The site on this FeoA family protein from Desulfovibrionaceae poses a problem of mixed chemistry. Its strands and an adjoining loop present hydrophobic side chains alongside polar backbone groups and acidic residues. An antibody Fv that covers this surface displaces water from all of them, which is favorable for nonpolar groups but costly for any polar group left without a partner.

Target sequence: MSLHKTLSSVGSGQTAFVIAIDADNKAKIRLESMGIIPGIEVDVLNNASGPLIVSVGEGRIMVERRVAKRVLVA

Starting Fv: VH: QVQLVQSGAEVKKPGASVKVSCKAFGYTFTDYNMHWVRQAPGQGLEWVGWIKPNSGDTNYAQKFQGRVTMTRDTSISTAYMELSRLRSDDTAVYYCARLGSRTVWLDIWGQGTMVTVSS VL: DIQMTQSPSSVSASVGDRVTIACRASESIYSVLNWYQQRPGKAPQLLIYAASYLQSGVPSRFSGSGSGTDFTLTINSLQPEDFATYYCQQAYSETWTFGGGTKLEIK

This is the structural model for those sequences.
Amino acid sequence: MSLHKTLSSVGSGQTAFVIAIDADNKAKIRLESMGIIPGIEVDVLNNASGPLIVSVGEGRIMVERRVAKRVLVA
Amino acid sequence: QVQLVQSGAEVKKPGASVKVSCKAFGYTFTDYNMHWVRQAPGQGLEWVGWIKPNSGDTNYAQKFQGRVTMTRDTSISTAYMELSRLRSDDTAVYYCARLGSRTVWLDIWGQGTMVTVSS
Amino acid sequence: DIQMTQSPSSVSASVGDRVTIACRASESIYSVLNWYQQRPGKAPQLLIYAASYLQSGVPSRFSGSGSGTDFTLTINSLQPEDFATYYCQQAYSETWTFGGGTKLEIK
């Protein structure tokens, strides 16, 4: 059992590799629609006091911390 | 249409080198990493390594370190894999395959190049 | 390296059958598992990525499931074009590895 951080803990300016989504089906479908699925690299543009701003593919999206805590990354 | 077209079959003697080419069509060559995968006759797939066409950076499977060199010519959208000091167990079909943008899966494959190493 | 073990190594089945192919990783790869289909004499083609997502153009009779170390590819209602060899592949580590393959043959 490995301890892995979540997207919510990735610093601004860093890239994360998504390895799993630890969420119910509804949340998984919503994350997928934003391009967040296992095997994707995500650039964290801003992670300070509010929601995360990330770059996925060519788009920029806002990810709530509650949701970002369910995205396992390496 | 997106496709990868590889050079023709090669027959080599042990101790020689072979260089296989892979030309990309229908997409921006420098935006996607290129992987090489080989398959010995009647056997499974074996990962050889990758090259980043934009930088020339490479990563090779440990088994091939010291014998494989991956390069590219961005002016003609072509990747190359060279394998040196060939031996009979290097006989295989060698595939190039494109890594999907910011993914870890190979979405487009070349047709394969048969390399036969025999005395 | 993360070892990928496929079972069975071959299976004979008839058109219309349901077939299940297993893939096991020697350590957790979470959901970072891909499946490729290789028809005789052809290059492999991406079938399923991230354990359970179908590549564009792949019929819905194909499905993938699993996470961690144990994964399954299921083909419902086999069609003649499905007789091929199937490979799983982990992309979790920097060194990629494939399973040994499962050859699906006409009974």
């Amino acid at each position: 059992m490995s301890l892995h951080k979540t997207l919510s803990s990735v610093g601004s300016g860093q890239t994360a590799f998504v390895i799993a989504i630890d969420a119910d089906n509804k949340a998984k479908i919503r994350l997928e629609s934003m391009g967040i699925i296992p095997g994707i690299e995500v650039d964290v543009l801003n992670n300070a006091s509010g929601p995360l701003i990330v770059s996925v593919g060519e788009g920029r999206i806002m990810v709530e911390r509650r949701v970002a805590k369910r995205v396992l990354v390496a | 249409q997106v496709q990868l077209v590889q050079s023709g079959a090669e027959v080599k003697k042990p101790g020689a080198s072979v260089k296989v080419s892979c030309k990309a069509f229908g997409y921006t060559f420098t935006d996607y990493n290129m992987h090489w995968v080989r398959q010995a006759p009647g056997q499974g797939l074996e990962w050889v390594g990758w090259i980043k066409p934009n930088s020339g950076d490479t990563n090779y499977a440990q088994k091939f370190q010291g014998r494989v060199t991956m390069t590219r010519d961005t002016s003609i959208s072509t990747a190359y894999m060279e394998l040196s000091r060939l031996r009979s167990d290097d006989t295989a079909v060698y595939y190039c395959a494109r890594l999907g943008s910011r993914t870890v899966w190979l979405d487009i494959w070349g047709q394969g190049t048969m390399v036969t190493v025999s005395s | 390296d993360i070892q990928m073990t496929q079972s069975p190594s071959s299976v004979s089945a008839s058109v219309g059958d349901r077939v299940t192919i297993a893939c096991r990783a020697s350590e957790s790869i979470y959901s970072v598992l891909n499946w490729y289909q290789q028809r005789p004499g052809k290059a492999p083609q991406l079938l399923i990525y991230a354990a359970s997502y179908l590549q564009s153009g792949v019929p819905s009779r194909f499905s993938g499931s699993g996470s961690g170390t144990d994964f399954t590819l299921t083909i419902n209602s086999l069609q003649p074009e499905d007789f091929a060899t199937y490979y799983c592949q982990q992309a979790y580590s920097e060194t990629w590895t494939f399973g040994g393959g499962t050859k699906l043959e006409i009974k």

Every structure and every effect on binding described here is a computed prediction, not a measurement. Binder residues carry H: for the heavy chain or L: for the light chain, and target residues have no prefix, so H4 is a target histidine. Numbering runs sequentially along each chain.

## Variant 1: L:Y92Q

L:Y92, in CDR-L3, rests against the target's I19. Replacing it with glutamine is predicted to diminish binding sharply, and the tyrosine stays. No reliable binding arrangement emerges, so the new contacts are unknown. A flexible, polar amide is probably a poor substitute for a broad ring over a hydrophobic isoleucine.

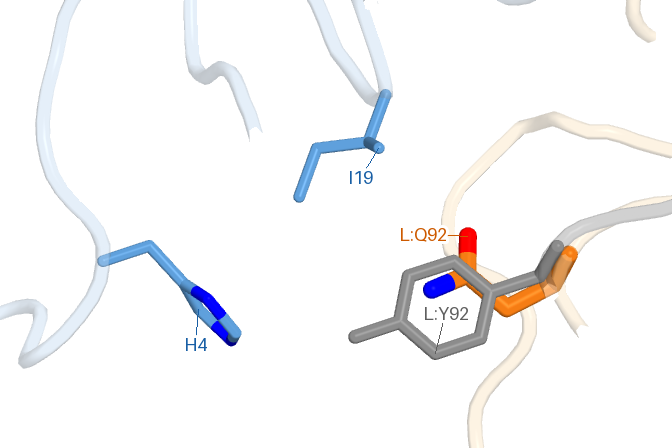
L:Y92Q is shown with the old side chain in gray, the new one in orange, and target residues H4 and I19 in blue. In every panel, a dashed line is a polar contact in that particular model; the text follows the consensus of the predictions, so the two can differ.

## Variant 2: L:R102L

H:R102, in CDR-H3, forms a salt bridge with D43 and touches G57. Leucine here is predicted to diminish binding greatly, so the change is dropped. The variant cannot be placed on the target with confidence. Leucine has no charge, and it would presumably leave the carboxylate of D43 without a partner.

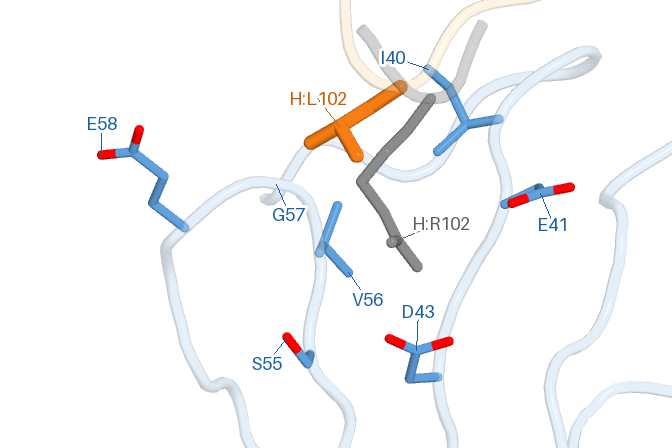
H:R102L is shown near D43 and G57, with the variant laid onto the earlier design's pose.

## Variant 3: L:Y49F

This change removes the hydroxyl from L:Y49, a framework residue that lies against I37. Predicted binding is essentially unchanged, and the start remains the best design so far. Phenylalanine still meets I37, which suggests that the ring supplies the contact and the hydroxyl adds little.

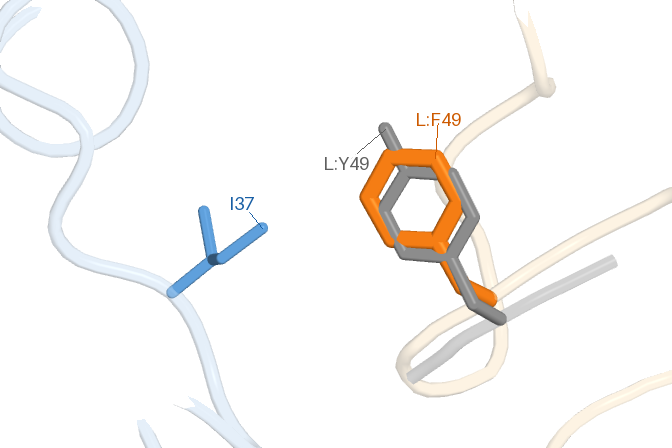
L:Y49F appears beside the target's I37.

## Variant 4: L:Y30I

In CDR-L1, L:Y30 hydrogen-bonds to H4 and lies across H4, I19 and L72. Isoleucine in its place is predicted to diminish binding and is not kept. How this variant would sit is uncertain. Hydrophobicity alone seems insufficient, perhaps because a short, branched side chain lacks both the reach of the ring and its hydroxyl.

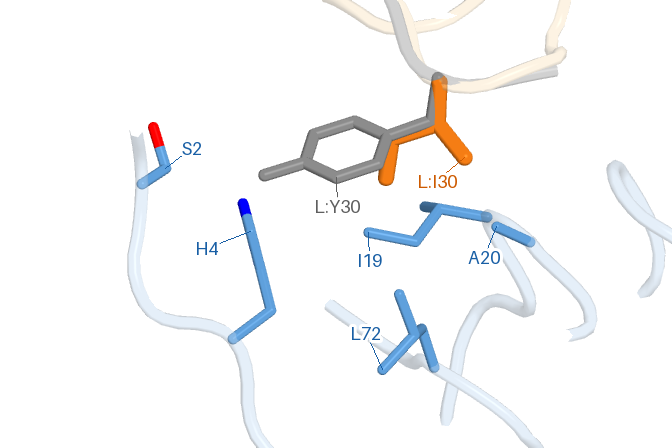
L:Y30I is drawn near H4, I19 and L72, with the variant superimposed on the earlier design's pose.

## Variant 5: H:V104T

H:V104, in CDR-H3, contacts F17 and G39. Threonine has nearly the same shape, with a hydroxyl replacing a methyl group. The change is predicted to boost binding, and this variant becomes the best design so far.

H:T104 keeps those contacts and hydrogen-bonds to the backbone of G39 through both its own backbone and its side chain. Nearby, H:R102 gains a salt bridge with E41. Glycine leaves its backbone accessible, so the likely advantage is that threonine satisfies these polar groups while filling the space valine occupied.

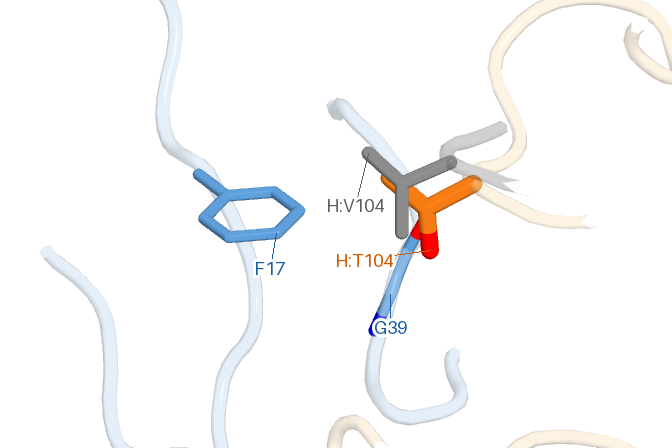
H:V104T is shown with F17 and G39 of the target.

## Variant 6: L:V32I

In the best design so far, L:V32 of CDR-L1 touches F17 and I19. Lengthening it to isoleucine leaves predicted binding about level, so valine is retained. The larger side chain keeps these neighbors and also reaches P38. There appears to be room for the extra carbon, but an added contact need not bring a net gain.

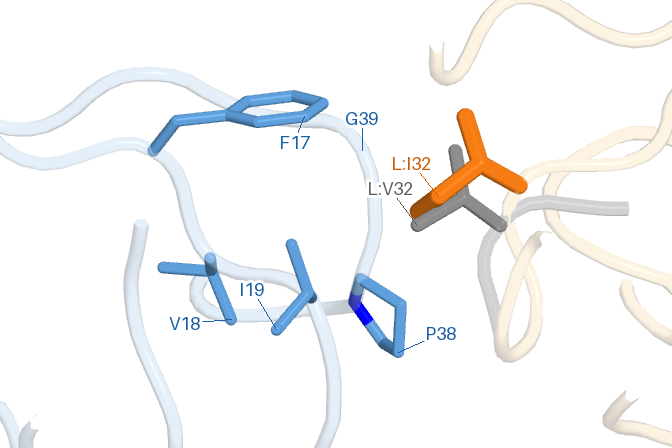
L:V32I sits among F17, I19, P38 and G39.

## Variant 7: H:R102L

Leucine now replaces H:R102 with H:T104 present. In this setting the arginine forms salt bridges with E41 and D43, lies against E41 and hydrogen-bonds to its backbone. The change is predicted to diminish binding steeply, and arginine stays. Again no dependable placement is found, suggesting that the threonine's hydrogen bonds cannot make up for losing the arginine at these acids.

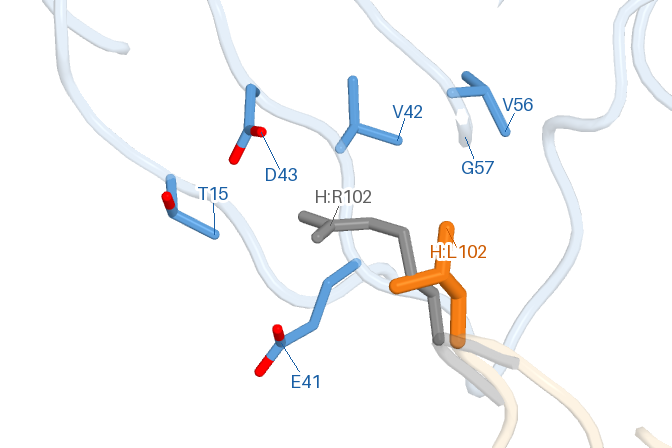
H:R102L is shown with E41, V42 and D43.

## Variant 8: L:Y30A

L:Y30 currently covers H4, I19, A20 and L72 and hydrogen-bonds to H4. Cutting it back to alanine is predicted to diminish binding, so the variant is set aside. The Fv adopts a different pose, in which the alanine touches D22. As with isoleucine, the likely cost is the loss of a ring large enough to span the original patch.

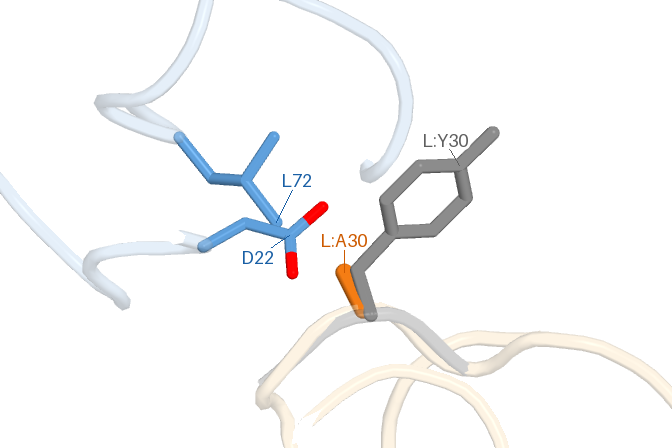
L:Y30A appears with D22 and L72, with the old binder laid onto the new pose.

## Variant 9: H:T104P

Proline takes the place of H:T104, which contacts F17 and G39 and hydrogen-bonds to the G39 backbone. This is predicted to diminish binding, and threonine is kept.

The Fv shifts, bringing the proline against I19. H:R102 loses its backbone pairing with E41 and its salt bridge with D43, and H:W105 leaves I37. New contacts form from H:R102 to F17 and from L:Y30 and L:S31 to D22, but they apparently do not compensate. Proline has neither a backbone NH nor a hydroxyl and restricts the loop's shape, which plausibly unsettles its neighbors.

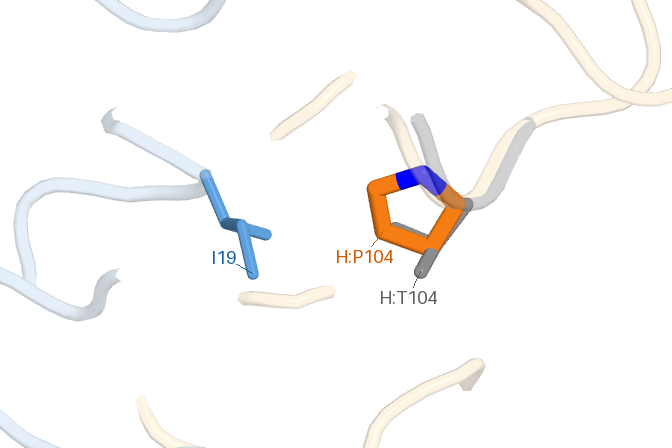
H:T104P is drawn beside I19, with the old binder superimposed on the new pose.

## Variant 10: L:Y53H

L:Y53, in CDR-L2, leans on I37 and on E32, a helix residue. Histidine at this position is predicted to boost binding, and it joins H:T104 in the best design so far.

The smaller ring still touches both residues and adds a hydrogen bond to E32, although H:W105 loses contact with I37 in this model. The gain probably comes from a ring nitrogen that is better placed to meet the carboxylate than the tyrosine hydroxyl is.

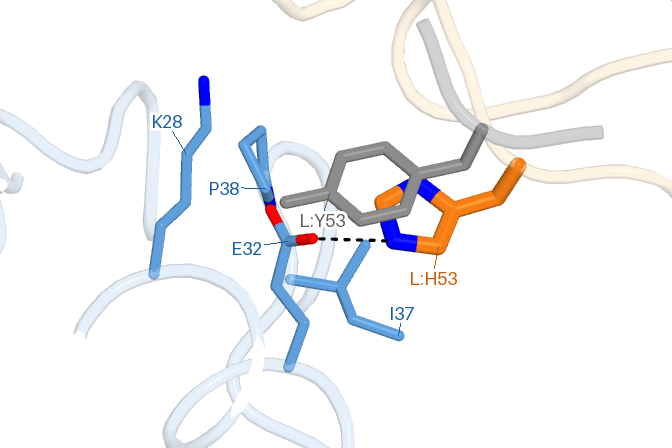
L:Y53H is shown with K28, E32, I37 and P38.

## Variant 11: H:R102K

Lysine preserves the positive charge of H:R102, which bridges E41 and D43 and bonds to the E41 backbone. The swap is predicted to diminish binding and is not carried forward. Lysine holds the D43 salt bridge and the backbone pairing with E41, but loses the other E41 contacts. Taken with the leucine variants, this suggests that charge helps, while arginine's broad guanidinium group is better able to engage both acids.

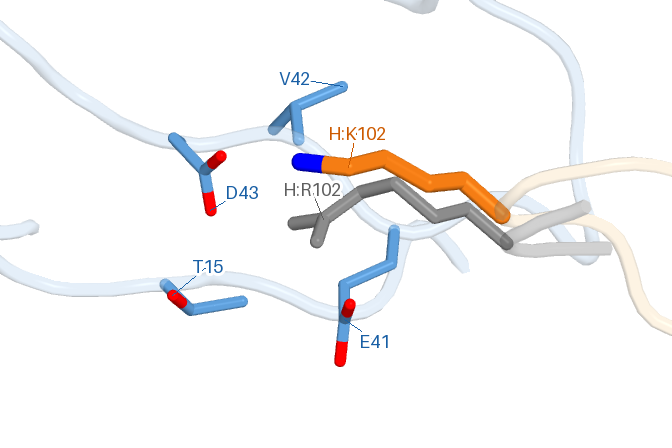
H:R102K appears alongside T15, E41, V42 and D43.

## Variant 12: L:A50I

The methyl group of L:A50, in CDR-L2, sits against P38. Enlarging this residue to isoleucine is predicted to diminish binding severely, so alanine remains. The modelling gives no trustworthy complex to inspect. Crowding is a reasonable guess, since a bulky branched side chain could hold the target's loop away from the light chain.

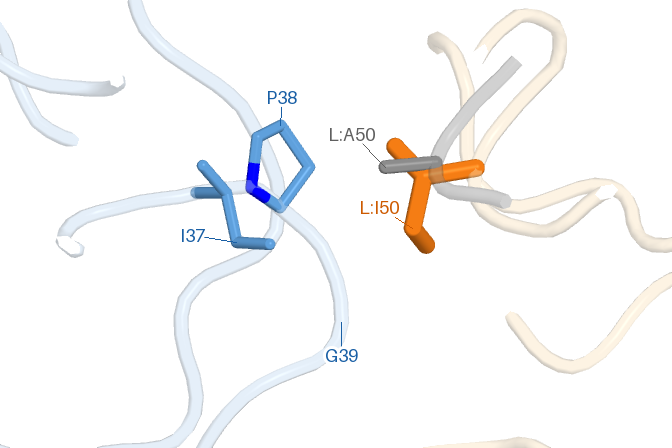
L:A50I is drawn with I37, P38 and G39.

## Variant 13: L:T95P

L:T95, in CDR-L3, makes no consistent contact with the target. With proline there, predicted binding is much the same, and the change is not adopted. Proline has no steady target partner either, and the loop seems to tolerate its rigidity without benefiting from it.

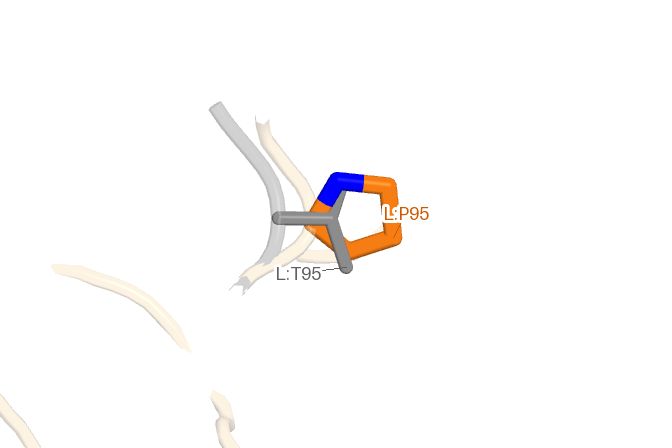
L:T95P is shown with no target residue close enough to draw.

## Variant 14: H:S101R

H:S101 neighbors H:R102 in CDR-H3 and has no lasting contact with the target. Arginine here is predicted to boost binding, making this variant the best design so far. The new side chain also lacks a steady partner, so the contacts do not explain the result. Longer-range attraction to the acidic region around E41 and D43 is one possibility.

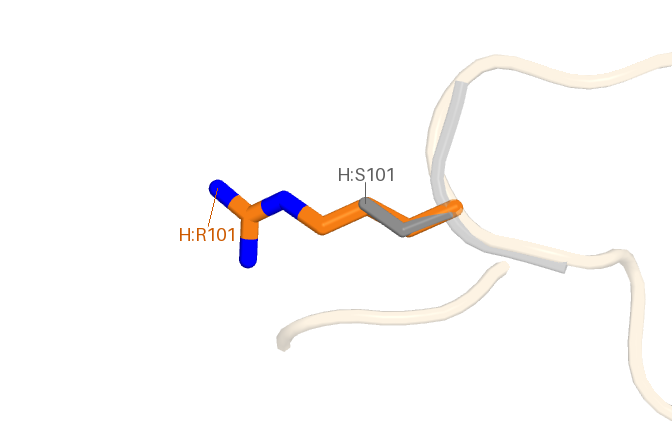
H:S101R appears without target residues, as none is near enough to be drawn.

## Variant 15: L:S31N

L:S31, in CDR-L1, pairs its backbone with that of I19 and touches P38. Changing it to asparagine is predicted to diminish binding by a large margin, and serine stays. Asparagine keeps the same contacts, while L:Y92 loses a hydrogen bond that it makes to H4 in the best design so far. The larger side chain may disturb the light chain's fit, but the contacts hardly account for so great a drop.

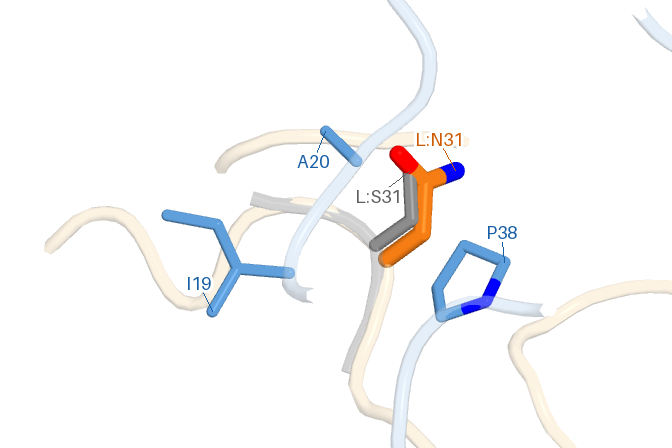
L:S31N is shown with I19, A20 and P38.

## The best design overall

The best design is H:S101R+H:V104T+L:Y53H. Together these changes are predicted to boost binding greatly over the start, and the interface is modelled with confidence.

Final Fv: VH: QVQLVQSGAEVKKPGASVKVSCKAFGYTFTDYNMHWVRQAPGQGLEWVGWIKPNSGDTNYAQKFQGRVTMTRDTSISTAYMELSRLRSDDTAVYYCARLGRRTTWLDIWGQGTMVTVSS VL: DIQMTQSPSSVSASVGDRVTIACRASESIYSVLNWYQQRPGKAPQLLIYAASHLQSGVPSRFSGSGSGTDFTLTINSLQPEDFATYYCQQAYSETWTFGGGTKLEIK

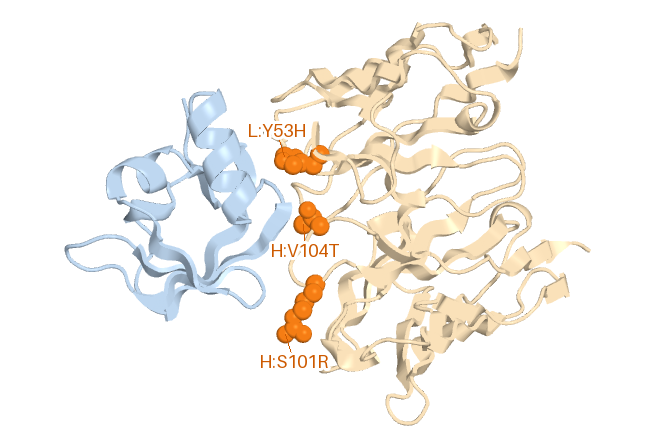
The whole final complex shows the target in pale blue and the binder in pale orange, with side chains that differ from the start as orange spheres.

## What this target wants from a binder

In CDR-H3, the predictions favor arginine at H:102 to engage E41 and D43, and threonine at H:104 to touch F17 while bonding to the G39 backbone. H:W105 covers I37, G39 and I40 in the final model, though no variant tests it. Arginine is also favored at H:101, for reasons that remain unclear.

On the light chain, they favor tyrosines at L:30 and L:92 around H4 and I19, small residues at L:31 and L:50 beside P38, and a histidine at L:53 that can hydrogen-bond to E32. Isoleucine at L:32, phenylalanine at L:49 and proline at L:95 are tolerated without predicted gain.

The predictions argue against replacing the rings over I19 with smaller side chains, adding bulk at L:31 or L:50, placing proline at H:104, or giving up the arginine at H:102, even for lysine.